# Side-chain changes in a minibinder against a pentapeptide repeat-containing protein

Our target is a pentapeptide repeat-containing protein from Chlorogloea sp. CCALA 695.

Target sequence: MYVDTNHLKETCLLEQEIDSLNSPIHFPRANLASIHLYGAYLVTAKLSAANLSGANLSQAILSCGDLSNANLIGANLSGAYLQKANIQKANLIATNLSNAELESANM

Starting minibinder: SKRKLKKLEKLLEKHKKKIEEVKEKAEKAGGEEKEGLERLLKKIKNFHKNQNTQLEHFKENYDYMSEEARNVILDYRIGLNERMSKIFEKILN

Modelled complex:
């Protein structure tokens, strides 16, 4: 049985394009000050160097997220899931990390 | 940002109709074409479901965000869904 290789190639390219649209939310260096993301599902989110000052991220699921160099001054991360997250060089002045899950986080 | 929210809602509503068109095309197809359309349809439905879930979360938190935060999130979501609209064009045309 012969299979049309041009059809298979086009379908594969479209599948790859759809997969790229499902990649994690990507907001490096974004200004997200005071954003309310209570309980948000943000696994693997790309938030490096983002301004999250004053943001409500309580109970957010940020496992494996990239928060490196983020401004988290005054942010609420209480109860957040930060397992394996990268928080290196983030500004944590006045950040609420009460009860956050930080196993294997890179701080 | 209310105008952008309405634009996103309209895109998602339009995509619901386009999903039905892809379903109809897959039902009429056979062999490898049908299998390819069914794989695409599964991925498209998952994308659309996720976008509606994210829209509901955004709406629940609307009043607590700055205007800039609202616009950043909406521009991102609109951009993703405009790219999906182009994918529908490739599948259906």
């Amino acid at each position: 049985m012969y299979v049309d290789t041009n059809h298979l190639k086009e379908t594969c390219l479209l599948e790859q394009e759809i997969d790229s649209l499902n990649s994690p939310i990507h907001f490096p260096r974004a200004n997200l000050a005071s954003i309310h993301l209570y309980g948000a599902y943000l696994v693997t989110a790309k938030l490096s160097a983002a301004n999250l000052s004053g943001a409500n991220l309580s109970q957010a699921i940020l496992s494996c997220g990239d928060l490196s160099n983020a401004n988290l001054i005054g942010a609420n991360l209480s109860g957040a899931y930060l397992q394996k997250a990268n928080i290196q060089k983030a500004n944590l002045i006045a950040t609420n990390l009460s009860n956050a899950e930080l196993e294997s986080a890179n701080m | 940002s209310k105008r952008k929210l309405k634009k996103l809602e309209k895109l998602l509503e339009k995509h619901k109709k386009k999903i039905e068109e892809v379903k109809e095309k897959a039902e009429k197809a056979g062999g490898e074409e049908k299998e390819g359309l069914e794989r695409l349809l599964k991925k498209i439905k998952n994308f659309h479901k996720n976008q509606n879930t994210q829209l509901e979360h955004f709406k629940e938190n609307y009043d607590y965000m700055s205007e800039e935060a609202r616009n950043v999130i909406l521009d991102y979501r609109i951009g993703l869904n405009e790219r999906m609209s182009k994918i529908f064009e490739k599948i259906l045309n």

Every structure and binding outcome here came from computer prediction, not measurement.

## Trial 1: F47->L/Y76->W

We begin with F47->L/Y76->W, which left predicted affinity about the same. In the binder's second helix, leucine kept the phenylalanine's contact with target L21 and added N22. In the third helix, tryptophan lay against target I25 and F27, as tyrosine had, and also reached P24. Both positions stayed hydrophobic, which may explain the tolerance. The starting design was kept.

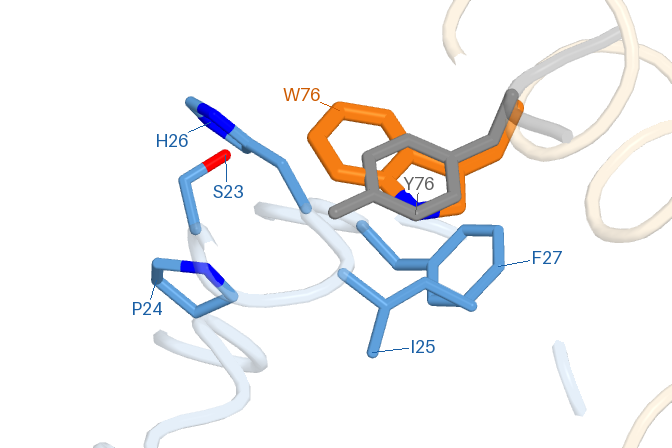
Y76->W beside target P24, I25 and F27, with the old side chain gray, the new one orange and target residues blue. The close-ups each come from a single predicted structure, whose polar contacts are dashed; the discussion ignores those that don't recur across predictions.

## Trial 2: Y76->S/R83->W

With Y76->S/R83->W, predicted affinity decreased. Serine is too small to cover target I25 and F27 as the tyrosine did, and tryptophan seems a poor substitute for an arginine that hydrogen-bonded to target S20 and touched L21. The model found no reliable placement for the binder, so either explanation is an inference.

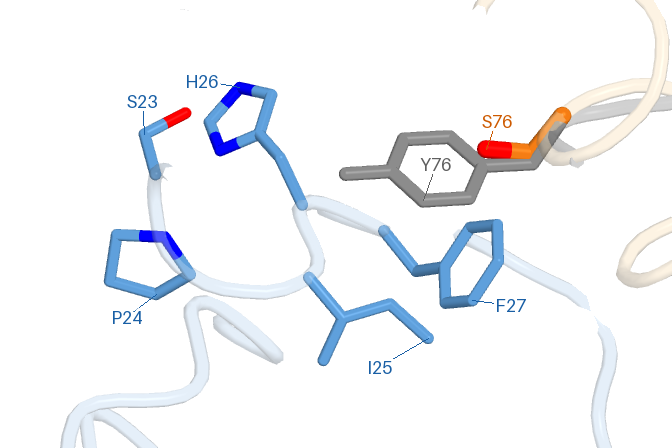
Y76->S near target I25 and F27, with the variant laid onto the earlier design's pose.

## Trial 3: L40->I

L40->I made little difference to predicted affinity. This second-helix leucine rested on target T11, L14 and E15. Isoleucine, equally hydrophobic but branched closer to the backbone, kept T11 and L14 while losing E15. The exact shape apparently mattered little, and leucine stayed.

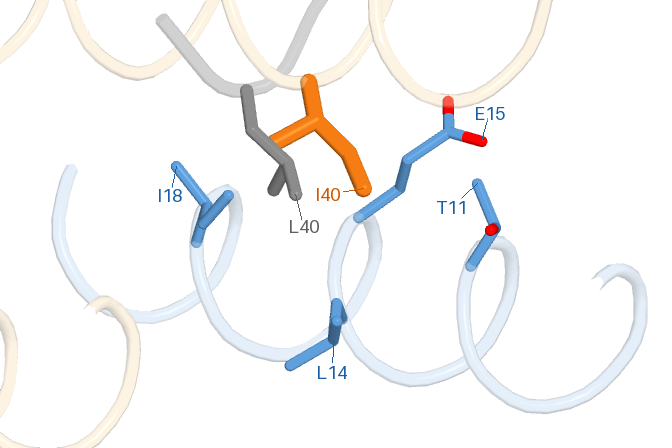
L40->I beside target T11, L14, E15 and I18.

## Trial 4: E33->D/V72->E

E33->D/V72->E was less likely to bind, by the model. Binder E33 had touched target H7, and binder V72 had sat against target F27. No dependable complex emerged. Putting a carboxylate against a hydrophobic ring is the natural suspect, although this pair could not separate the two changes.

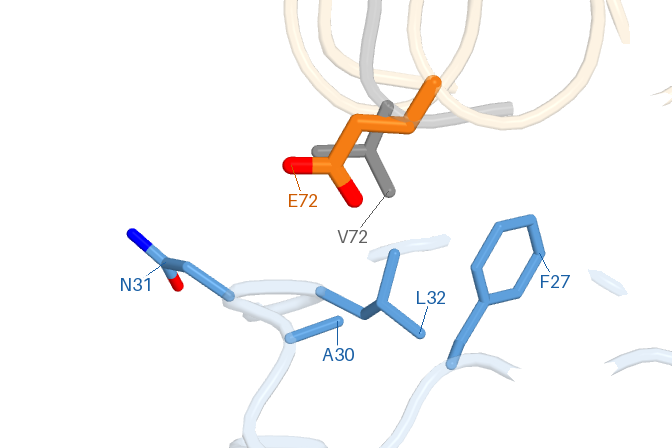
V72->E near target F27, A30, N31 and L32.

## Trial 5: N50->Y/M65->H

Predicted affinity also decreased with N50->Y/M65->H. Binder N50 had no consistent partner, while M65, in the loop between the second and third helices, leaned on target I35. Rigid rings may have fitted poorly at one or both sites, but the predicted arrangement was too uncertain to tell. We still had the starting design.

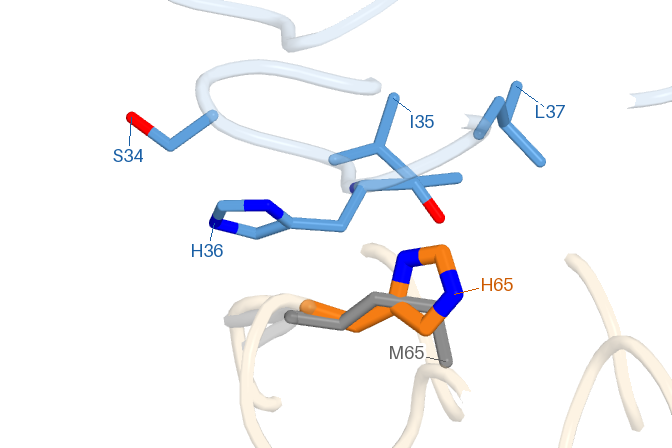
M65->H near target I35 and H36, with the variant laid onto the earlier design's pose.

## Trial 6: E32->D/E33->Y

E32->D/E33->Y left predicted affinity roughly level. Binder E32 had only grazed target V3, H7 and L8, and E33 had touched H7, so perhaps little was at stake at this edge. Treat that cautiously, because the model could not place the variant with confidence. Neither change was kept.

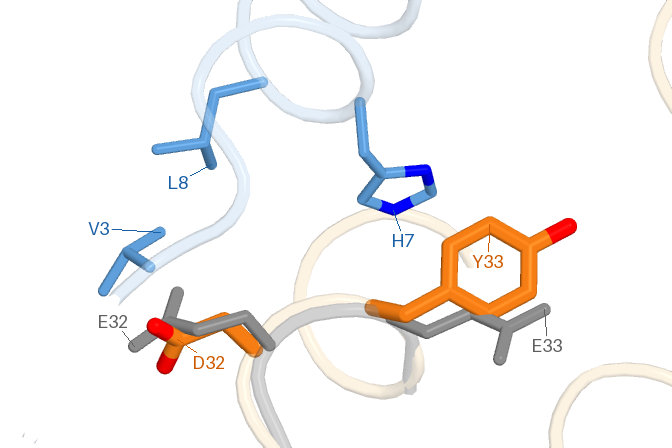
E32->D/E33->Y near target V3, H7 and L8, with the variant laid onto the earlier design's pose.

## Trial 7: R77->A/R83->M

After R77->A/R83->M, the design was less likely to bind, by the model, and its position on the target was uncertain. Binder R77 had only brushed target I25, whereas R83 made a hydrogen bond to target S20 that methionine cannot reproduce. Both replacements of R83 had now accompanied a decrease, though each came with another change.

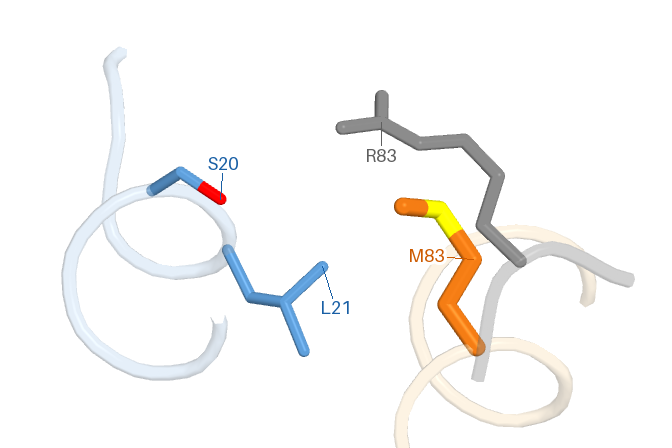
R83->M beside target S20 and L21.

## Trial 8: M65->Q

M65->Q increased predicted affinity. Now look at the partners of this loop position. Methionine had touched target I35, but glutamine lay against target G39 and A40 and hydrogen-bonded to the backbone of Y41. Its amide can pair with exposed backbone groups, and that bond plausibly anchored the loop at this different site. This became the best design so far.

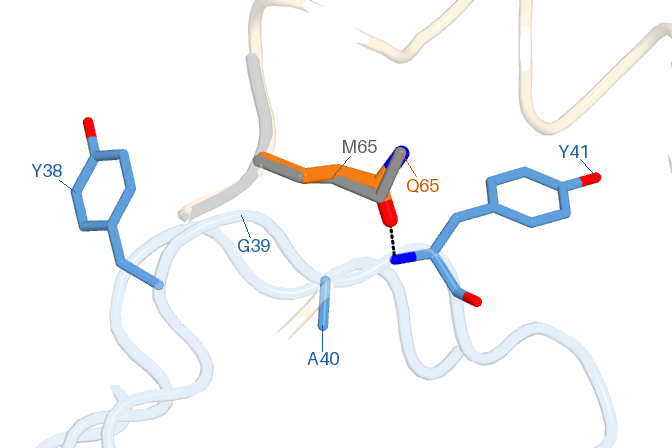
M65->Q beside target G39, A40 and Y41, with the old binder laid onto the new pose.

## Trial 9: E33->D/R77->Y

E33->D/R77->Y brought a large increase in predicted affinity. Aspartate kept the contact with target H7 and added a hydrogen bond to it. Tyrosine settled against target I25, offering that hydrophobic side chain a broad ring where arginine had hardly reached it.

Other binder residues gained too: I73 met target I25, N50 hydrogen-bonded to target N22, and Y76 to target H26. The target's loop seemed better enclosed, but this trial alone could not divide the credit. Both changes joined Q65 in the best design so far.

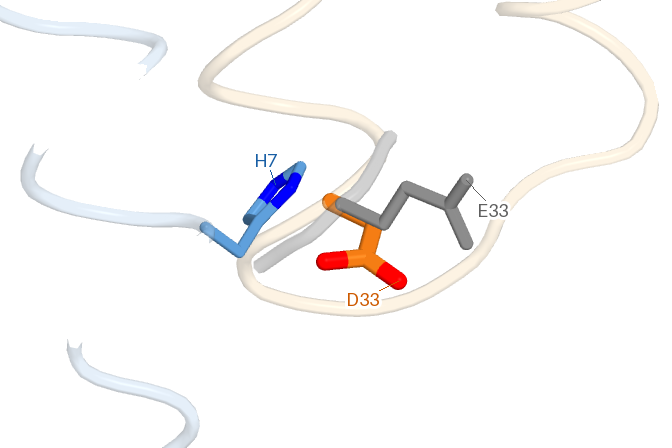
E33->D beside target H7.

## Trial 10: V22->L/V72->L

Predicted affinity held about steady with V22->L/V72->L. Binder position 22, in the first helix, had no regular target contact either way. The longer L72 kept target F27 and reached L37, while binder D33 stopped resting on target H7. The added hydrophobic contact brought no clear net benefit, and the pair was not retained.

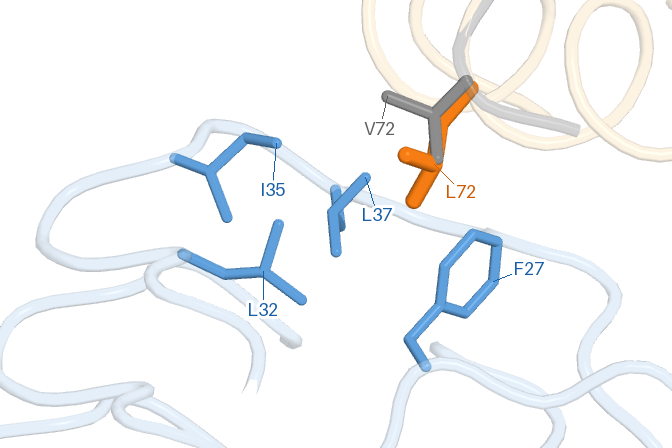
V72->L beside target F27, L32, I35 and L37.

## Trial 11: G36->D/A69->V

With G36->D/A69->V, predicted affinity decreased sharply, and no trustworthy complex was found. Notice how small both original residues were. Binder G36 skimmed target T11, and binder A69 was by now tucked against target L37 and A40. Larger side chains may have crowded either site, with aspartate also bringing a charge.

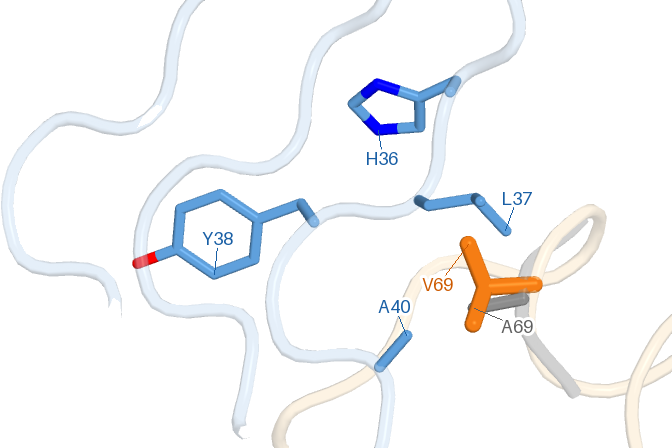
A69->V near target L37 and A40, with the variant laid onto the earlier design's pose.

## Trial 12: D33->E

The reversal D33->E left predicted affinity essentially unchanged. Glutamate still touched target H7 but lost the hydrogen bond. That helps us read trial 9: since the advantage survived without aspartate, R77->Y was probably its main source. D33 nevertheless stayed in the best design so far.

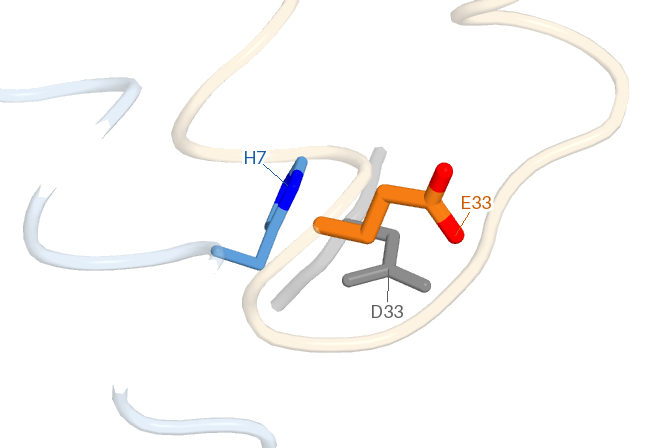
D33->E beside target H7.

## Trial 13: Q65->E

Q65->E made the design far less likely to bind, by the model. Glutamine had fitted against target G39 and A40 and bonded to the Y41 backbone. Glutamate has nearly the same shape, but it is charged and cannot donate a hydrogen bond. With no reliable structure to inspect, we can only infer that this site needed the neutral amide.

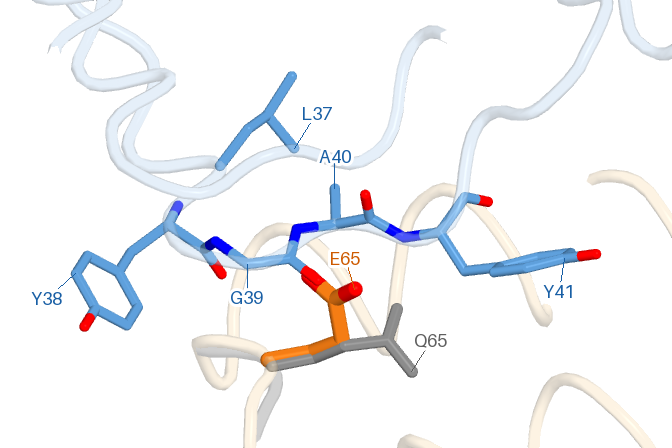
Q65->E near target G39, A40 and Y41, with the variant laid onto the earlier design's pose.

## Trial 14: I73->L/Y76->L

A large decrease in predicted affinity followed I73->L/Y76->L. Binder I73 had nestled among target I25, A40, Y41 and L42. Binder Y76 had covered target I25, H26 and F27, with a hydrogen bond to H26. Leucine branches differently from isoleucine and lacks tyrosine's ring and hydroxyl. The variant's placement was uncertain, but hydrophobicity alone was apparently not enough.

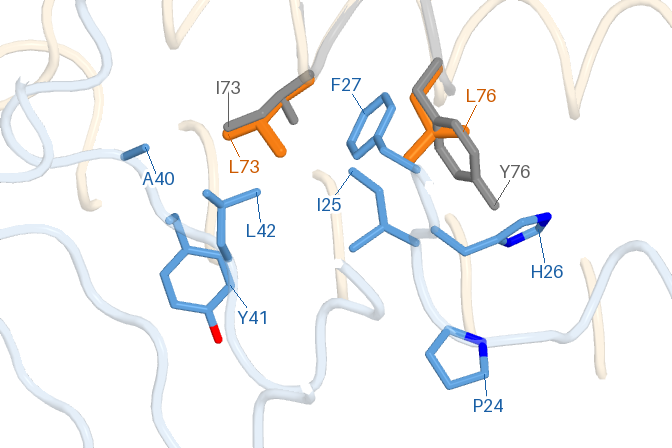
I73->L/Y76->L near target I25, H26, F27, A40, Y41 and L42, with the variant laid onto the earlier design's pose.

## Trial 15: K43->E/E68->Y

K43->E/E68->Y also decreased predicted affinity steeply, leaving no convincing complex. Binder K43 had lain along target E15, I18 and D19, forming a salt bridge with D19, so glutamate there would face like charges. Binder E68 had touched target I35 and H36 and hydrogen-bonded to the H36 backbone, an arrangement tyrosine might disrupt. Either change could have been costly.

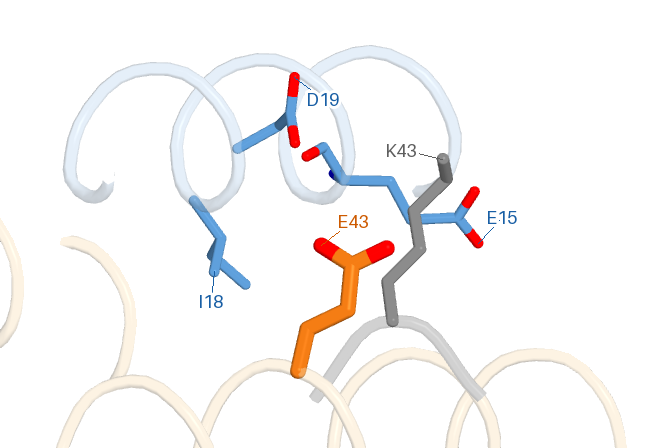
K43->E beside target E15, I18 and D19.

## Trial 16: I73->V

With I73->V, predicted affinity decreased. Isoleucine had filled the space between target I25, A40, Y41 and L42, while valine, one carbon smaller, only just reached Y41 and L42. Binder V72 picked up target L37, evidently without compensating. This single change suggests that position 73 needed isoleucine's reach, and I73 stayed.

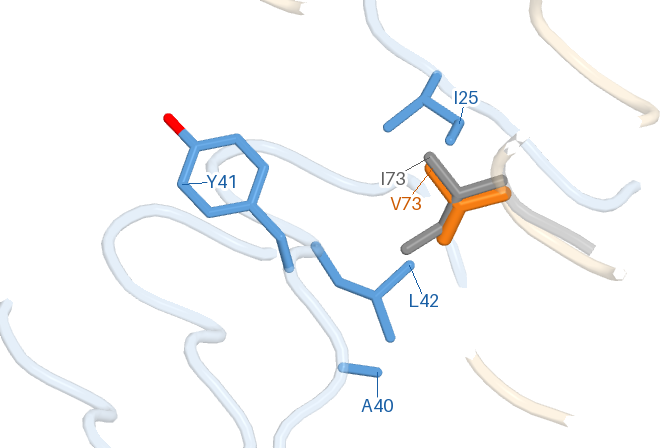
I73->V among target I25, A40, Y41 and L42.

## Trial 17: V72->L/N81->Q

V72->L/N81->Q was more likely to bind, by the model. Leucine again spanned target F27 and L37, where valine had touched only F27. Binder position 81 had no lasting target contact before or after. Meanwhile binder D33 drew back from target H7, and binder M84 from target I18.

Remember that V72->L made no clear difference when paired with V22->L. The contacts do not explain why this pair did better, so neither change gets sole credit. Both entered the best design so far.

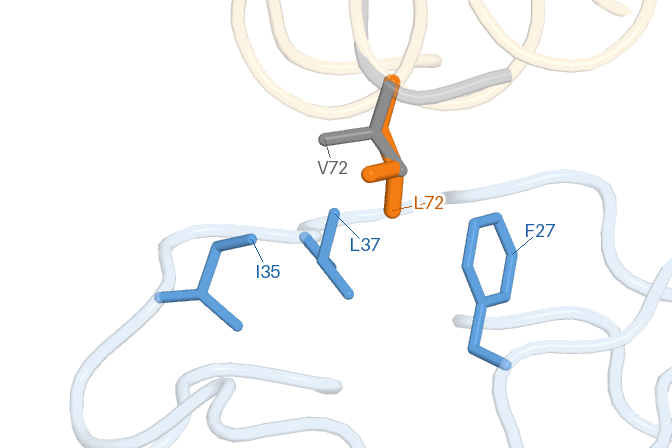
V72->L beside target F27, I35 and L37.

## Trial 18: Y64->K

Y64->K produced a large decrease in predicted affinity. The tyrosine, at the end of the binder's second helix, was by now only grazing target Y38 and G39, and lysine actually made fuller contact with Y38.

But the rest of the interface moved. Binder N61 left target Y41 for a hydrogen bond to the G39 backbone, Q65 gained target L37, and both F47 and N50 lost target N22. The tyrosine may have helped hold the binder in position despite its light contact. It was kept.

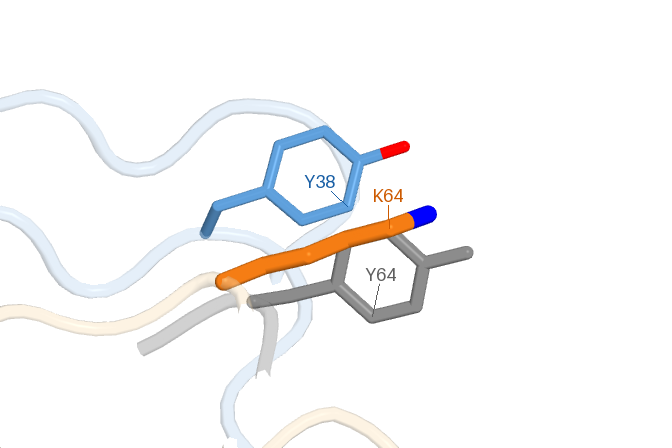
Y64->K beside target Y38, with the old binder laid onto the new pose.

## Trial 19: D33->E/Y64->K

D33->E/Y64->K decreased predicted affinity too, though less severely than Y64->K alone. Glutamate rested on target H7, which aspartate now scarcely reached, and that may have softened the loss. Lysine again met target Y38, and binder Q54 gained target Y41. However, binder F47 and N50 again lost target N22, and binder R39 no longer lay against target E15. Neither change was carried forward.

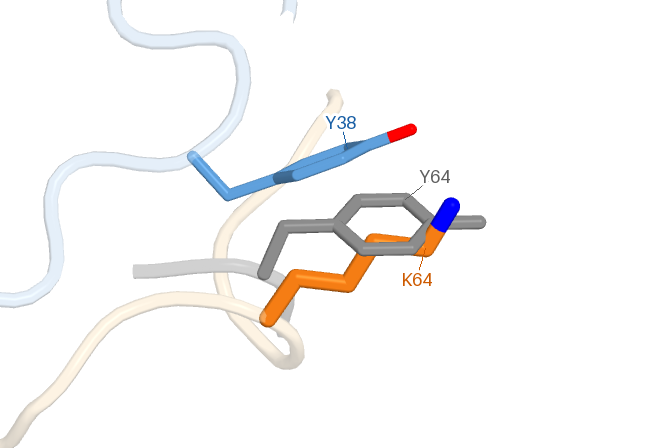
Y64->K beside target Y38, with the old binder laid onto the new pose.

## The final design

The best design overall came from trial 17 and carried E33->D/M65->Q/V72->L/R77->Y/N81->Q. Its predicted affinity was far higher than that of the starting design, and its interface was modelled with confidence.

Final sequence: SKRKLKKLEKLLEKHKKKIEEVKEKAEKAGGEDKEGLERLLKKIKNFHKNQNTQLEHFKENYDYQSEEARNLILDYYIGLQERMSKIFEKILN

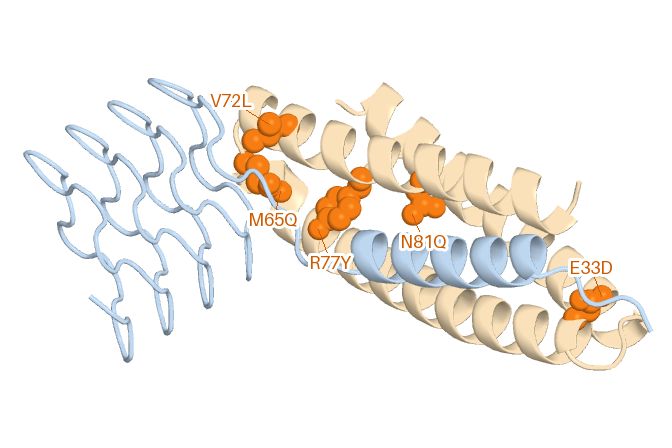
The whole final complex, with the target pale blue, the binder pale orange and side chains that differ from the start as orange spheres.

## What this target wants from a binder

So what did the predictions favor? Along the target's helical stretch, they favored hydrophobic side chains flanked by positive charges. Binder L40, I44, F47, M84 and I87 covered target L14, I18 and L21, while binder R39 and K43 formed salt bridges with target E15 and D19.

Against the target's loops, they favored a closely fitted third helix. That meant a small residue at binder 69, leucine or valine at 72 against target F27, and isoleucine at 73 among target I25, Y41 and L42. It also meant aromatic rings at binder 76 and 77, over target I25.

Around these, they favored hydrogen-bonding side chains: above all the neutral amide of binder Q65 at the target's Y41 backbone, along with binder S66 and E68 at the H36 backbone and binder N50 at target N22. Binder position 33 was more forgiving.

The predictions argued most directly against glutamate at binder 65, valine at 73 and lysine at 64. With less certainty, because these changes came in pairs, they also discouraged negative charge at 43 or 72, added bulk at 36 or 69, and giving up the ring at 76 or the arginine at 83.